Nanobody variants against a plasmid-related protein from Pseudomonadota

The starting design is a 124-residue nanobody (VHH) that sits with its CDR2 and CDR3 loops against a mostly helical surface of its target, a plasmid-related protein from Pseudomonadota. All structures and binding outcomes here are computed predictions, not measurements.

Target sequence: MTVEETLLNRYGGSPLLSLEQLAEVLHRSKDGLRISLSSDNEMSAKLRSCKVKIGRRIYFKTSAIARVIEEA

Starting nanobody: AVQLQASGGGFVQPGGSLRLSCAASGFTISNNNLGWFRQAPGKEREFVSYIIWRVNFTYYADSVKGRFTISRDNSKNTVYLQMNSLRAEDTATYYCAKGERRVRRVSAATMDYWGQGTQVTVSS

Modelled complex:
Amino acid sequence: MTVEETLLNRYGGSPLLSLEQLAEVLHRSKDGLRISLSSDNEMSAKLRSCKVKIGRRIYFKTSAIARVIEEA
Amino acid sequence: AVQLQASGGGFVQPGGSLRLSCAASGFTISNNNLGWFRQAPGKEREFVSYIIWRVNFTYYADSVKGRFTISRDNSKNTVYLQMNSLRAEDTATYYCAKGERRVRRVSAATMDYWGQGTQVTVSS
């Protein structure tokens, strides 16, 4: 089983994760995650690269988040 | 030298609980992927659970999902497997293992190091 398969199973097969869902994945609060996405560290940069803005809402590509989790 | 020592096995009745521990030495678990596998007599070693170090991402085999919980304590360099609602089919030797740095598919074939096993027997 892969990380992507796990995320898809957990979140109904969605190719996108909401900010709240990503916060659950990362064991953070929604507000805490929002703040850390503004930080200038390597992990924050990787998470921002997964971001997709649709209208006024921010989402994260499930496949891209899976790759970030898998990389050391 | 890298070592993984699993402990906490034993006899338990169906519906019971056990907590397995895997103490690591020769490396720190905080930067490493770790998991649990099990092997019943006459069967191949099978995946049970895995934890990816970067964000403590966890996942489980379908047969144990909802009953088992993998966790770790970096200060004790130890990984745990909390096993609840145990069934006869959970009877096996349980092994902890250290995975490759980056692994897209978790399987016995992609583990770098194996610990000694601990026996779990679920019987009335």

Numbering is sequential along each chain and follows no antibody scheme. In CDR2, Phe57 lies against target Val3, Thr6, Leu7, Val25 and Ile69, while Ile52 and Val55 also meet target Ile69. Nanobody Tyr59 covers the target's N-terminal segment. In CDR3, Arg101 rests on target Ala72, and Val106 shares a backbone hydrogen bond with target Met1. Each round mutates the incumbent, meaning the best design so far, and is compared with it.

1. With tyrosine in place of Arg54, the nanobody ranks lower. This CDR2 arginine lies against target Met43, near the like charge of target Lys46. Tyrosine would remove that repulsion, but the variant has no reliably modelled pose, so its contacts cannot explain the loss.

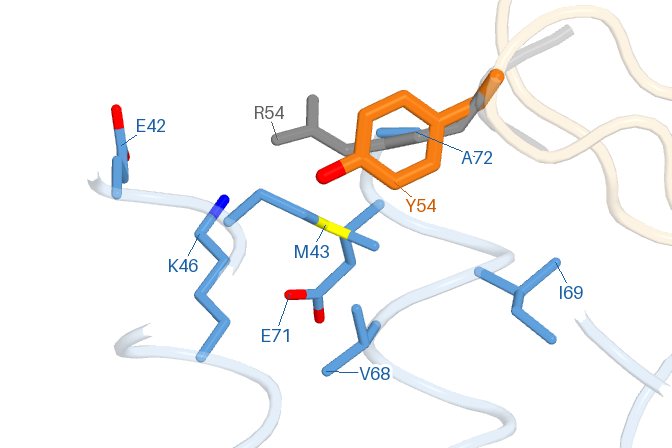
Tyrosine in place of Arg54, with the old side chain gray, the new one orange and target residues, including Met43 and Lys46, blue. Each close-up shows one of several predicted models, with close polar atoms joined by dashes; a bond that most other predictions lack is treated as absent in the text.

2. Leucine in place of Ile52, serine in place of Arg54 and tyrosine in place of Arg102 together reduce predicted binding. The original residues respectively touch target Ile69, touch Met43, and graze Glu70 and Glu71. The variant cannot be placed with confidence, and no single mutation can be blamed.

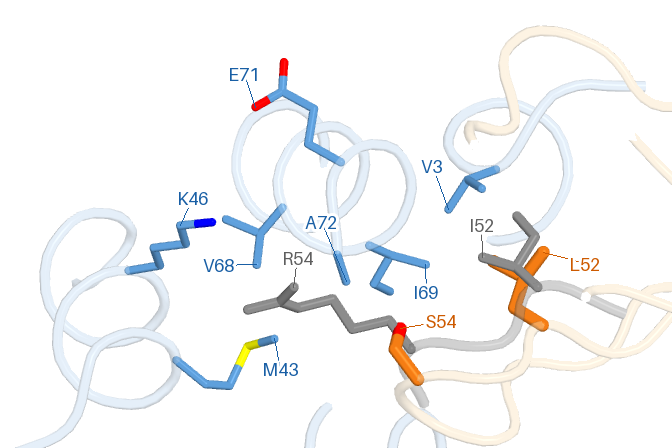
Serine in place of Arg54 and leucine in place of Ile52, near target Met43, Lys46 and Ile69.

3. Threonine in place of Val103 leaves predicted binding about unchanged. At this CDR3 position, both similarly shaped residues only brush target Glu70. Elsewhere, nanobody Arg104 approaches target Arg67 and nanobody Trp53 leaves target Ala72. The mutation is not kept.

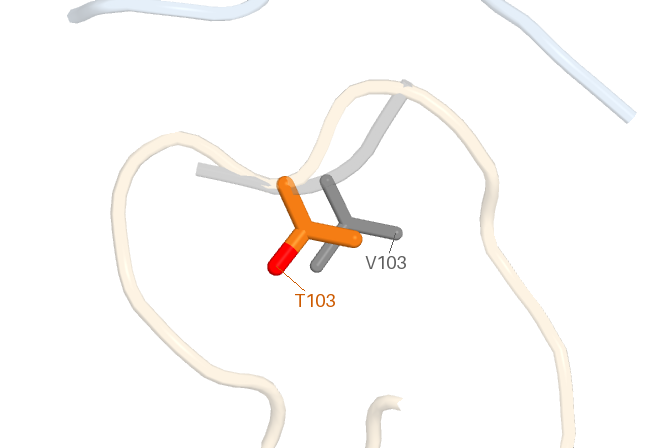
Threonine in place of Val103, with no target residue close enough to draw.

4. Threonine in place of Tyr59 ranks about level with the incumbent. The CDR2 ring covers target Met1, Val3 and Thr6, whereas threonine reaches only Thr6 but hydrogen-bonds to it. The new bond may offset the lost packing. The starting design stays.

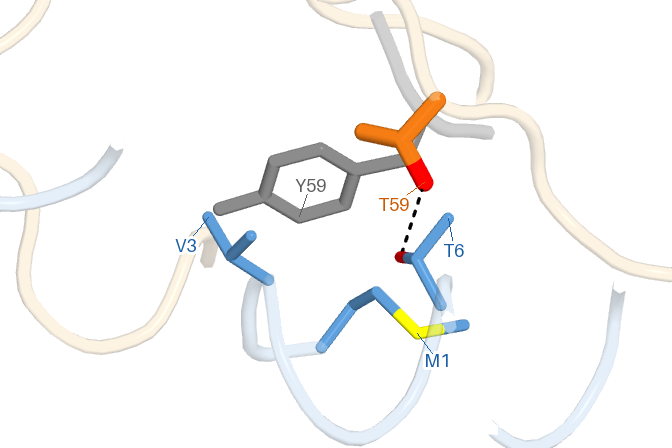
Threonine in place of Tyr59, beside target Met1, Val3 and Thr6.

5. With glycine in place of Arg102, the design is predicted to bind better and becomes the incumbent. Arginine only skims target Glu70 and Glu71, while glycine forms a backbone-to-backbone hydrogen bond with Glu70. Glycine's flexibility plausibly lets CDR3 settle against the end of the target helix. CDR2 contacts shift too: Val55 takes over from Trp53 on target Ala72, and Asn56 rests on target His27. Nanobody Arg101 replaces Arg54 as the positive charge near target Lys46.

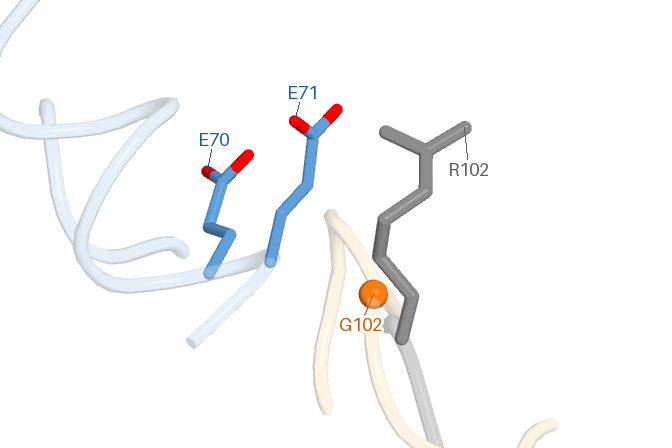
Glycine in place of Arg102, beside target Glu70 and Glu71.

6. Asparagine in place of Arg54 ranks far lower. In this incumbent the arginine leans on Ala72, the last residue of the target chain. The shorter, neutral side chain may be unable to fill that role, though there is no dependable pose to check this against.

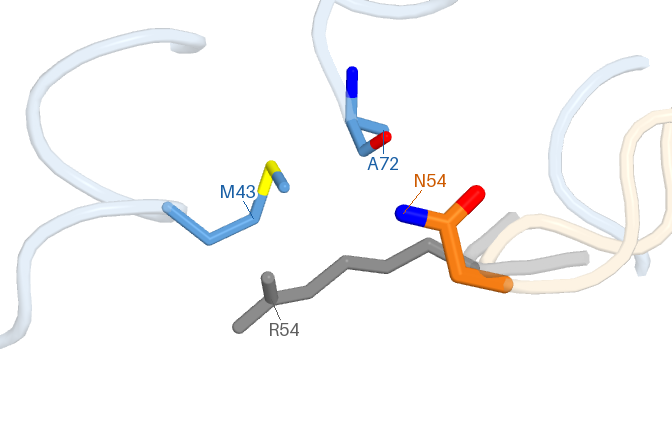
Asparagine in place of Arg54, with target Met43 and Ala72.

7. Leucine in place of Arg104 greatly reduces predicted binding. The CDR3 arginine lies against target Glu70, close to target Arg67. Its charge may gain more from the glutamate than it loses to the other arginine, but the variant's placement is too uncertain to tell.

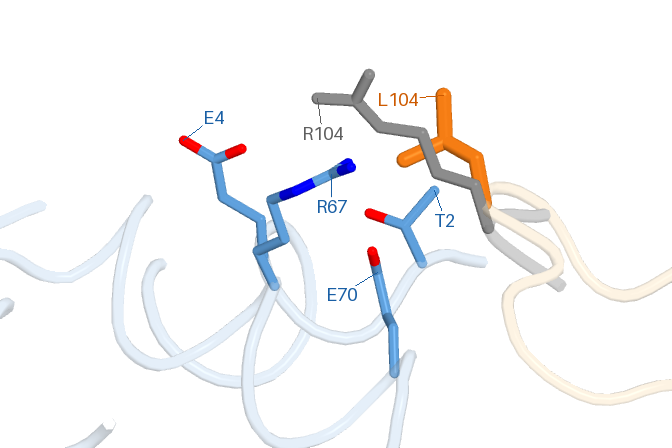
Leucine in place of Arg104, near target Arg67 and Glu70.

8. With tryptophan in place of Arg105, the nanobody is predicted to bind worse. Either residue at this CDR3 position contacts target Thr2, but only arginine forms a salt bridge with target Glu5. Losing that pair is the likely cost, even though nanobody Arg104 gains a salt bridge to target Glu70 and packing against Arg67.

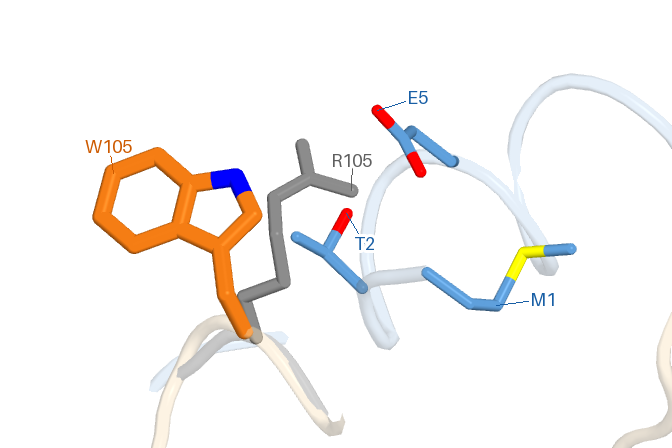
Tryptophan in place of Arg105, with target Met1, Thr2 and Glu5.

9. Leucine in place of Val103 ranks far higher and joins Gly102 in the incumbent. Like valine, leucine hardly reaches target Glu70, so direct contact does not explain the gain. Neighbouring Arg104 acquires a salt bridge to target Glu70 and nanobody Arg101 moves clear of target Lys46, while CDR2 loses packing from Val55 to target Leu26 and from Tyr59 to target Val3. An effect on the shape of CDR3 is one possibility.

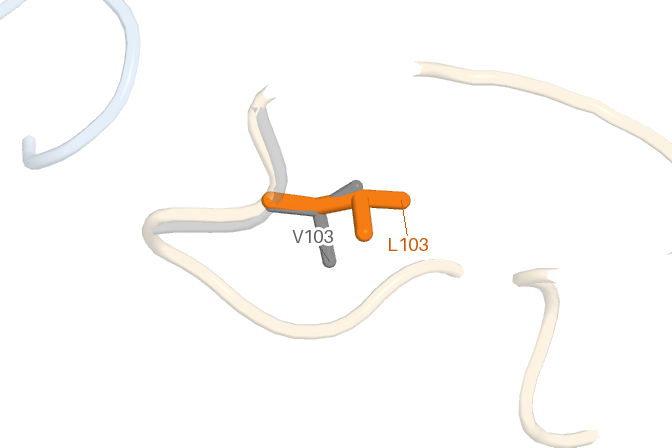
Leucine in place of Val103, with no target residue within drawing range.

10. Valine in place of Asn56 makes little difference to predicted binding and is not adopted in this round. Packing against target His27 goes, but the hydrogen bond to it survives. That bond comes from the CDR2 backbone, which probably explains why the side chain can change.

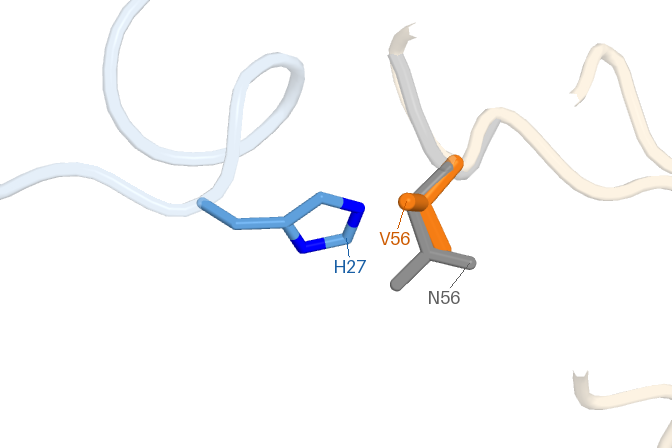
Valine in place of Asn56, next to target His27.

11. Isoleucine in place of Phe57 sharply reduces predicted binding. The CDR2 ring spans target Val3, Thr6, Leu7, Arg10, Val25 and Ile69, a largely nonpolar patch. Isoleucine is also hydrophobic, but is probably too small and too differently shaped to fill it. No trustworthy pose emerges for the variant.

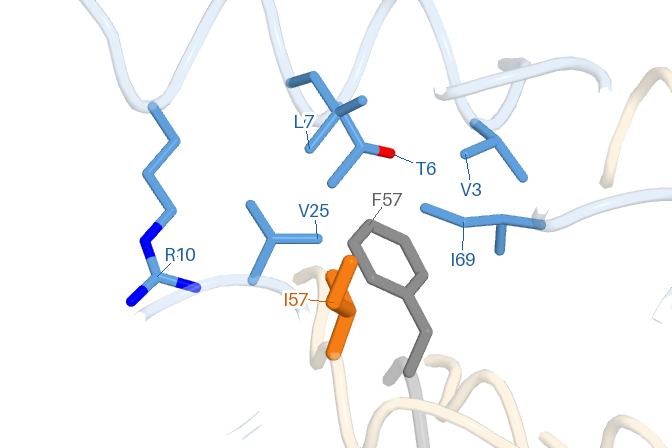
Isoleucine in place of Phe57, among target Val3, Thr6, Leu7, Arg10, Val25 and Ile69.

12. With asparagine in place of Tyr59, the design ranks far lower. Asparagine keeps contact with target Thr6 and adds a hydrogen bond to it, but gives up Met1. Nanobody Val106 also loses its backbone bond to target Met1. Threonine makes a similar local trade in round 4 at no clear cost, so the difference may lie in that broken backbone bond or in the changed incumbent.

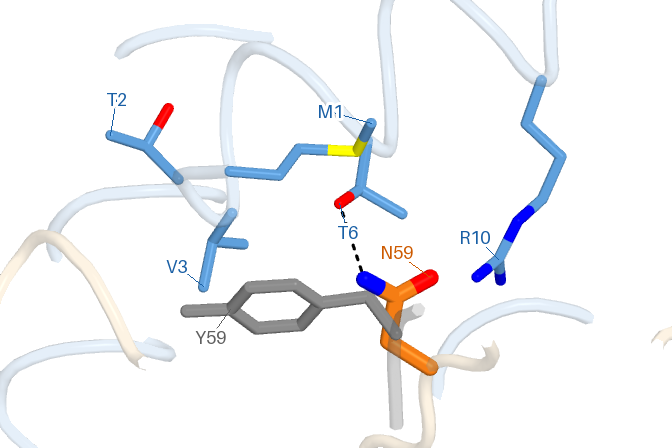
Asparagine in place of Tyr59, near target Met1, Val3 and Thr6.

13. Tryptophan in place of Val106 gives a nanobody predicted to bind much worse. The backbone bond to target Met1 holds, and the indole adds packing against Met1, Thr2 and Val3, but nanobody Arg104 loses its salt bridge to target Glu70. The bulky ring may displace CDR3 in a way that the extra contact cannot repay.

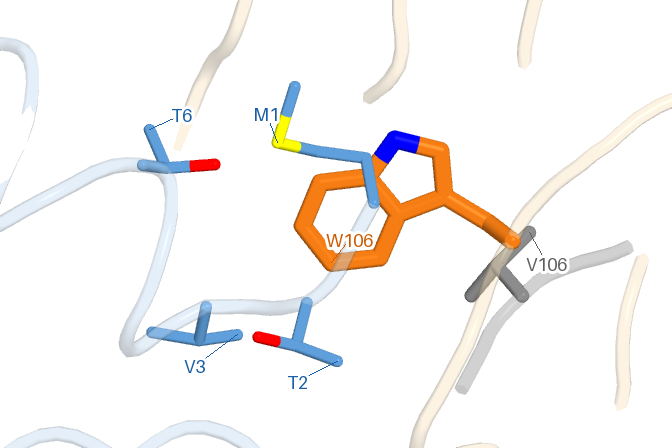
Tryptophan in place of Val106, with target Met1, Thr2, Val3 and Thr6.

14. Valine in place of Arg54, glutamine in place of Tyr59 and glutamine in place of Arg104 together rank lower. Val54 keeps target Ala72 and adds Ile69. Gln59 exchanges packing against target Met1 for hydrogen bonds to Thr6 and to the backbone of Met1 and Thr2. Gln104 makes no lasting contact, giving up target Arg67 and the salt bridge to Glu70. That loss could outweigh the new bonds, but the three effects cannot be separated.

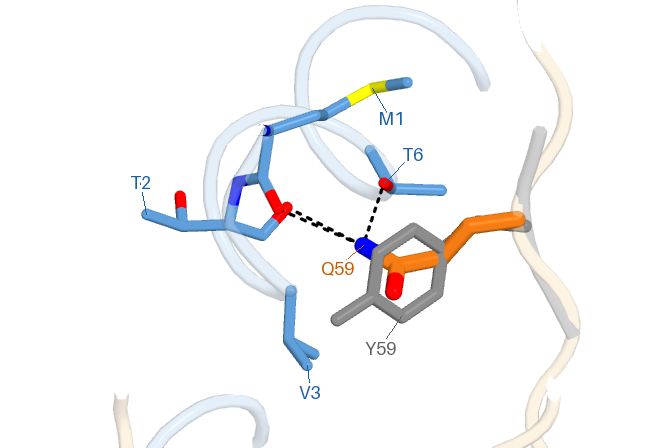
Glutamine in place of Tyr59, with target Met1, Thr2, Val3 and Thr6.

15. With asparagine in place of Leu103, predicted binding is greatly reduced. Both residues merely graze target Glu70, and nanobody Tyr59 even regains target Val3, so the contacts leave the result unexplained. Since the two side chains are of similar size, leucine's nonpolar character may matter to the loop itself.

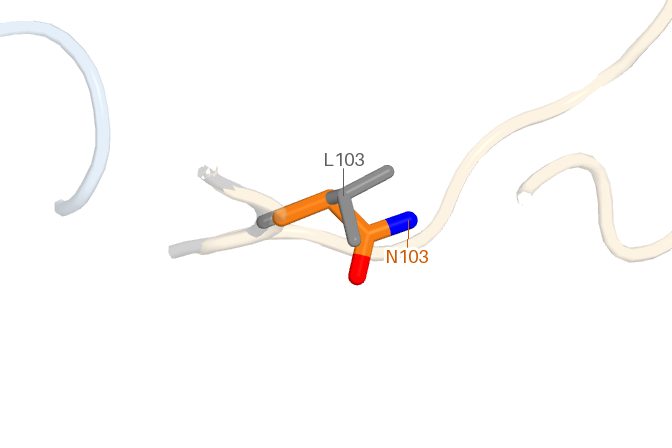
Asparagine in place of Leu103, with no target residue near enough to show.

16. Methionine in place of Trp53, valine in place of Asn56 and leucine in place of Tyr59 together greatly improve predicted binding, and all three CDR2 mutations are kept. Neither residue at position 53 holds a stable target contact. Val56 retains the backbone bond to target His27, and Leu59 lies against target Met1 and Thr2, where tyrosine meets Met1 and Thr6. The gain comes although nanobody Val55 leaves target Ala72 and nanobody Arg104 loses its salt bridge. Val56 alone is neutral in round 10, which points to Met53, Leu59 or the combination without singling one out.

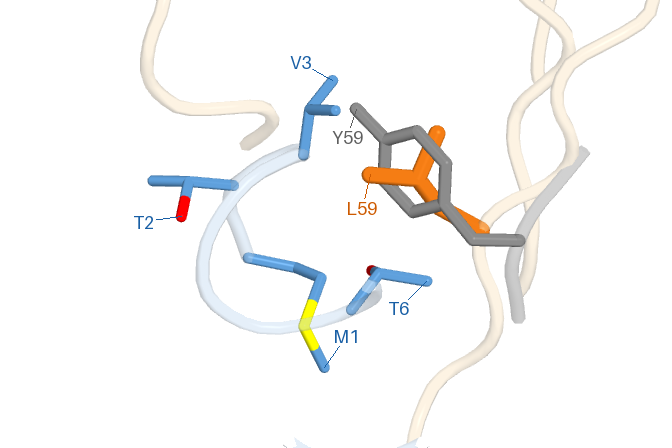
Leucine in place of Tyr59, with target Met1, Thr2, Val3 and Thr6.

The best design overall is the round 16 variant, carrying Met53, Val56, Leu59, Gly102 and Leu103. It ranks far higher than the start, and its interface is predicted with confidence.

Final nanobody: AVQLQASGGGFVQPGGSLRLSCAASGFTISNNNLGWFRQAPGKEREFVSYIIMRVVFTLYADSVKGRFTISRDNSKNTVYLQMNSLRAEDTATYYCAKGERGLRRVSAATMDYWGQGTQVTVSS

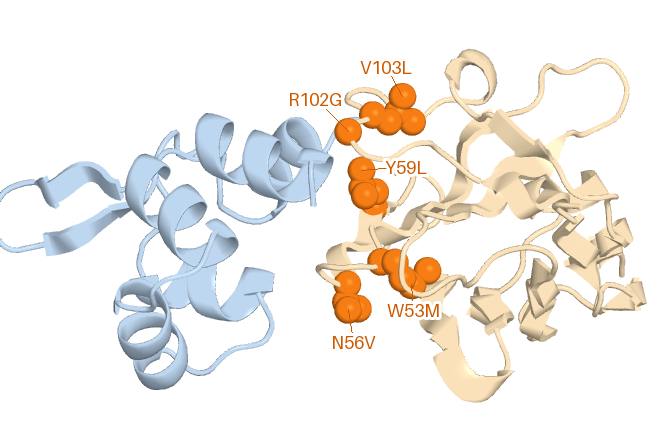
The final complex, with the target pale blue, the nanobody pale orange and the side chains that differ from the start as orange spheres.

Against this target, the predictions favor a hydrophobic centre bordered by backbone hydrogen bonds. Nanobody position 57 is best served by phenylalanine, whose ring covers the patch around target Val3, Leu7, Val25 and Ile69, with Ile52 alongside. The backbones of nanobody positions 56, 102 and 106 bond to target His27, Glu70 and Met1 respectively. Position 56 accepts asparagine or valine, 102 does better with glycine than arginine, and 106 does much better with compact valine than tryptophan. In the best design, nonpolar Leu59 and framework Phe47 both cover target Met1.

Around that centre, the predictions favor leucine at nanobody position 103, despite its minimal target contact, and arginine at 54, 104 and 105. These arginines meet target Ala72, Glu70 and Glu5 respectively, although the Arg104 salt bridge itself does not track the ranking. The changes they argue against are replacing those arginines with neutral residues, shrinking Phe57, adding bulk at 106, and putting asparagine at 59 or 103.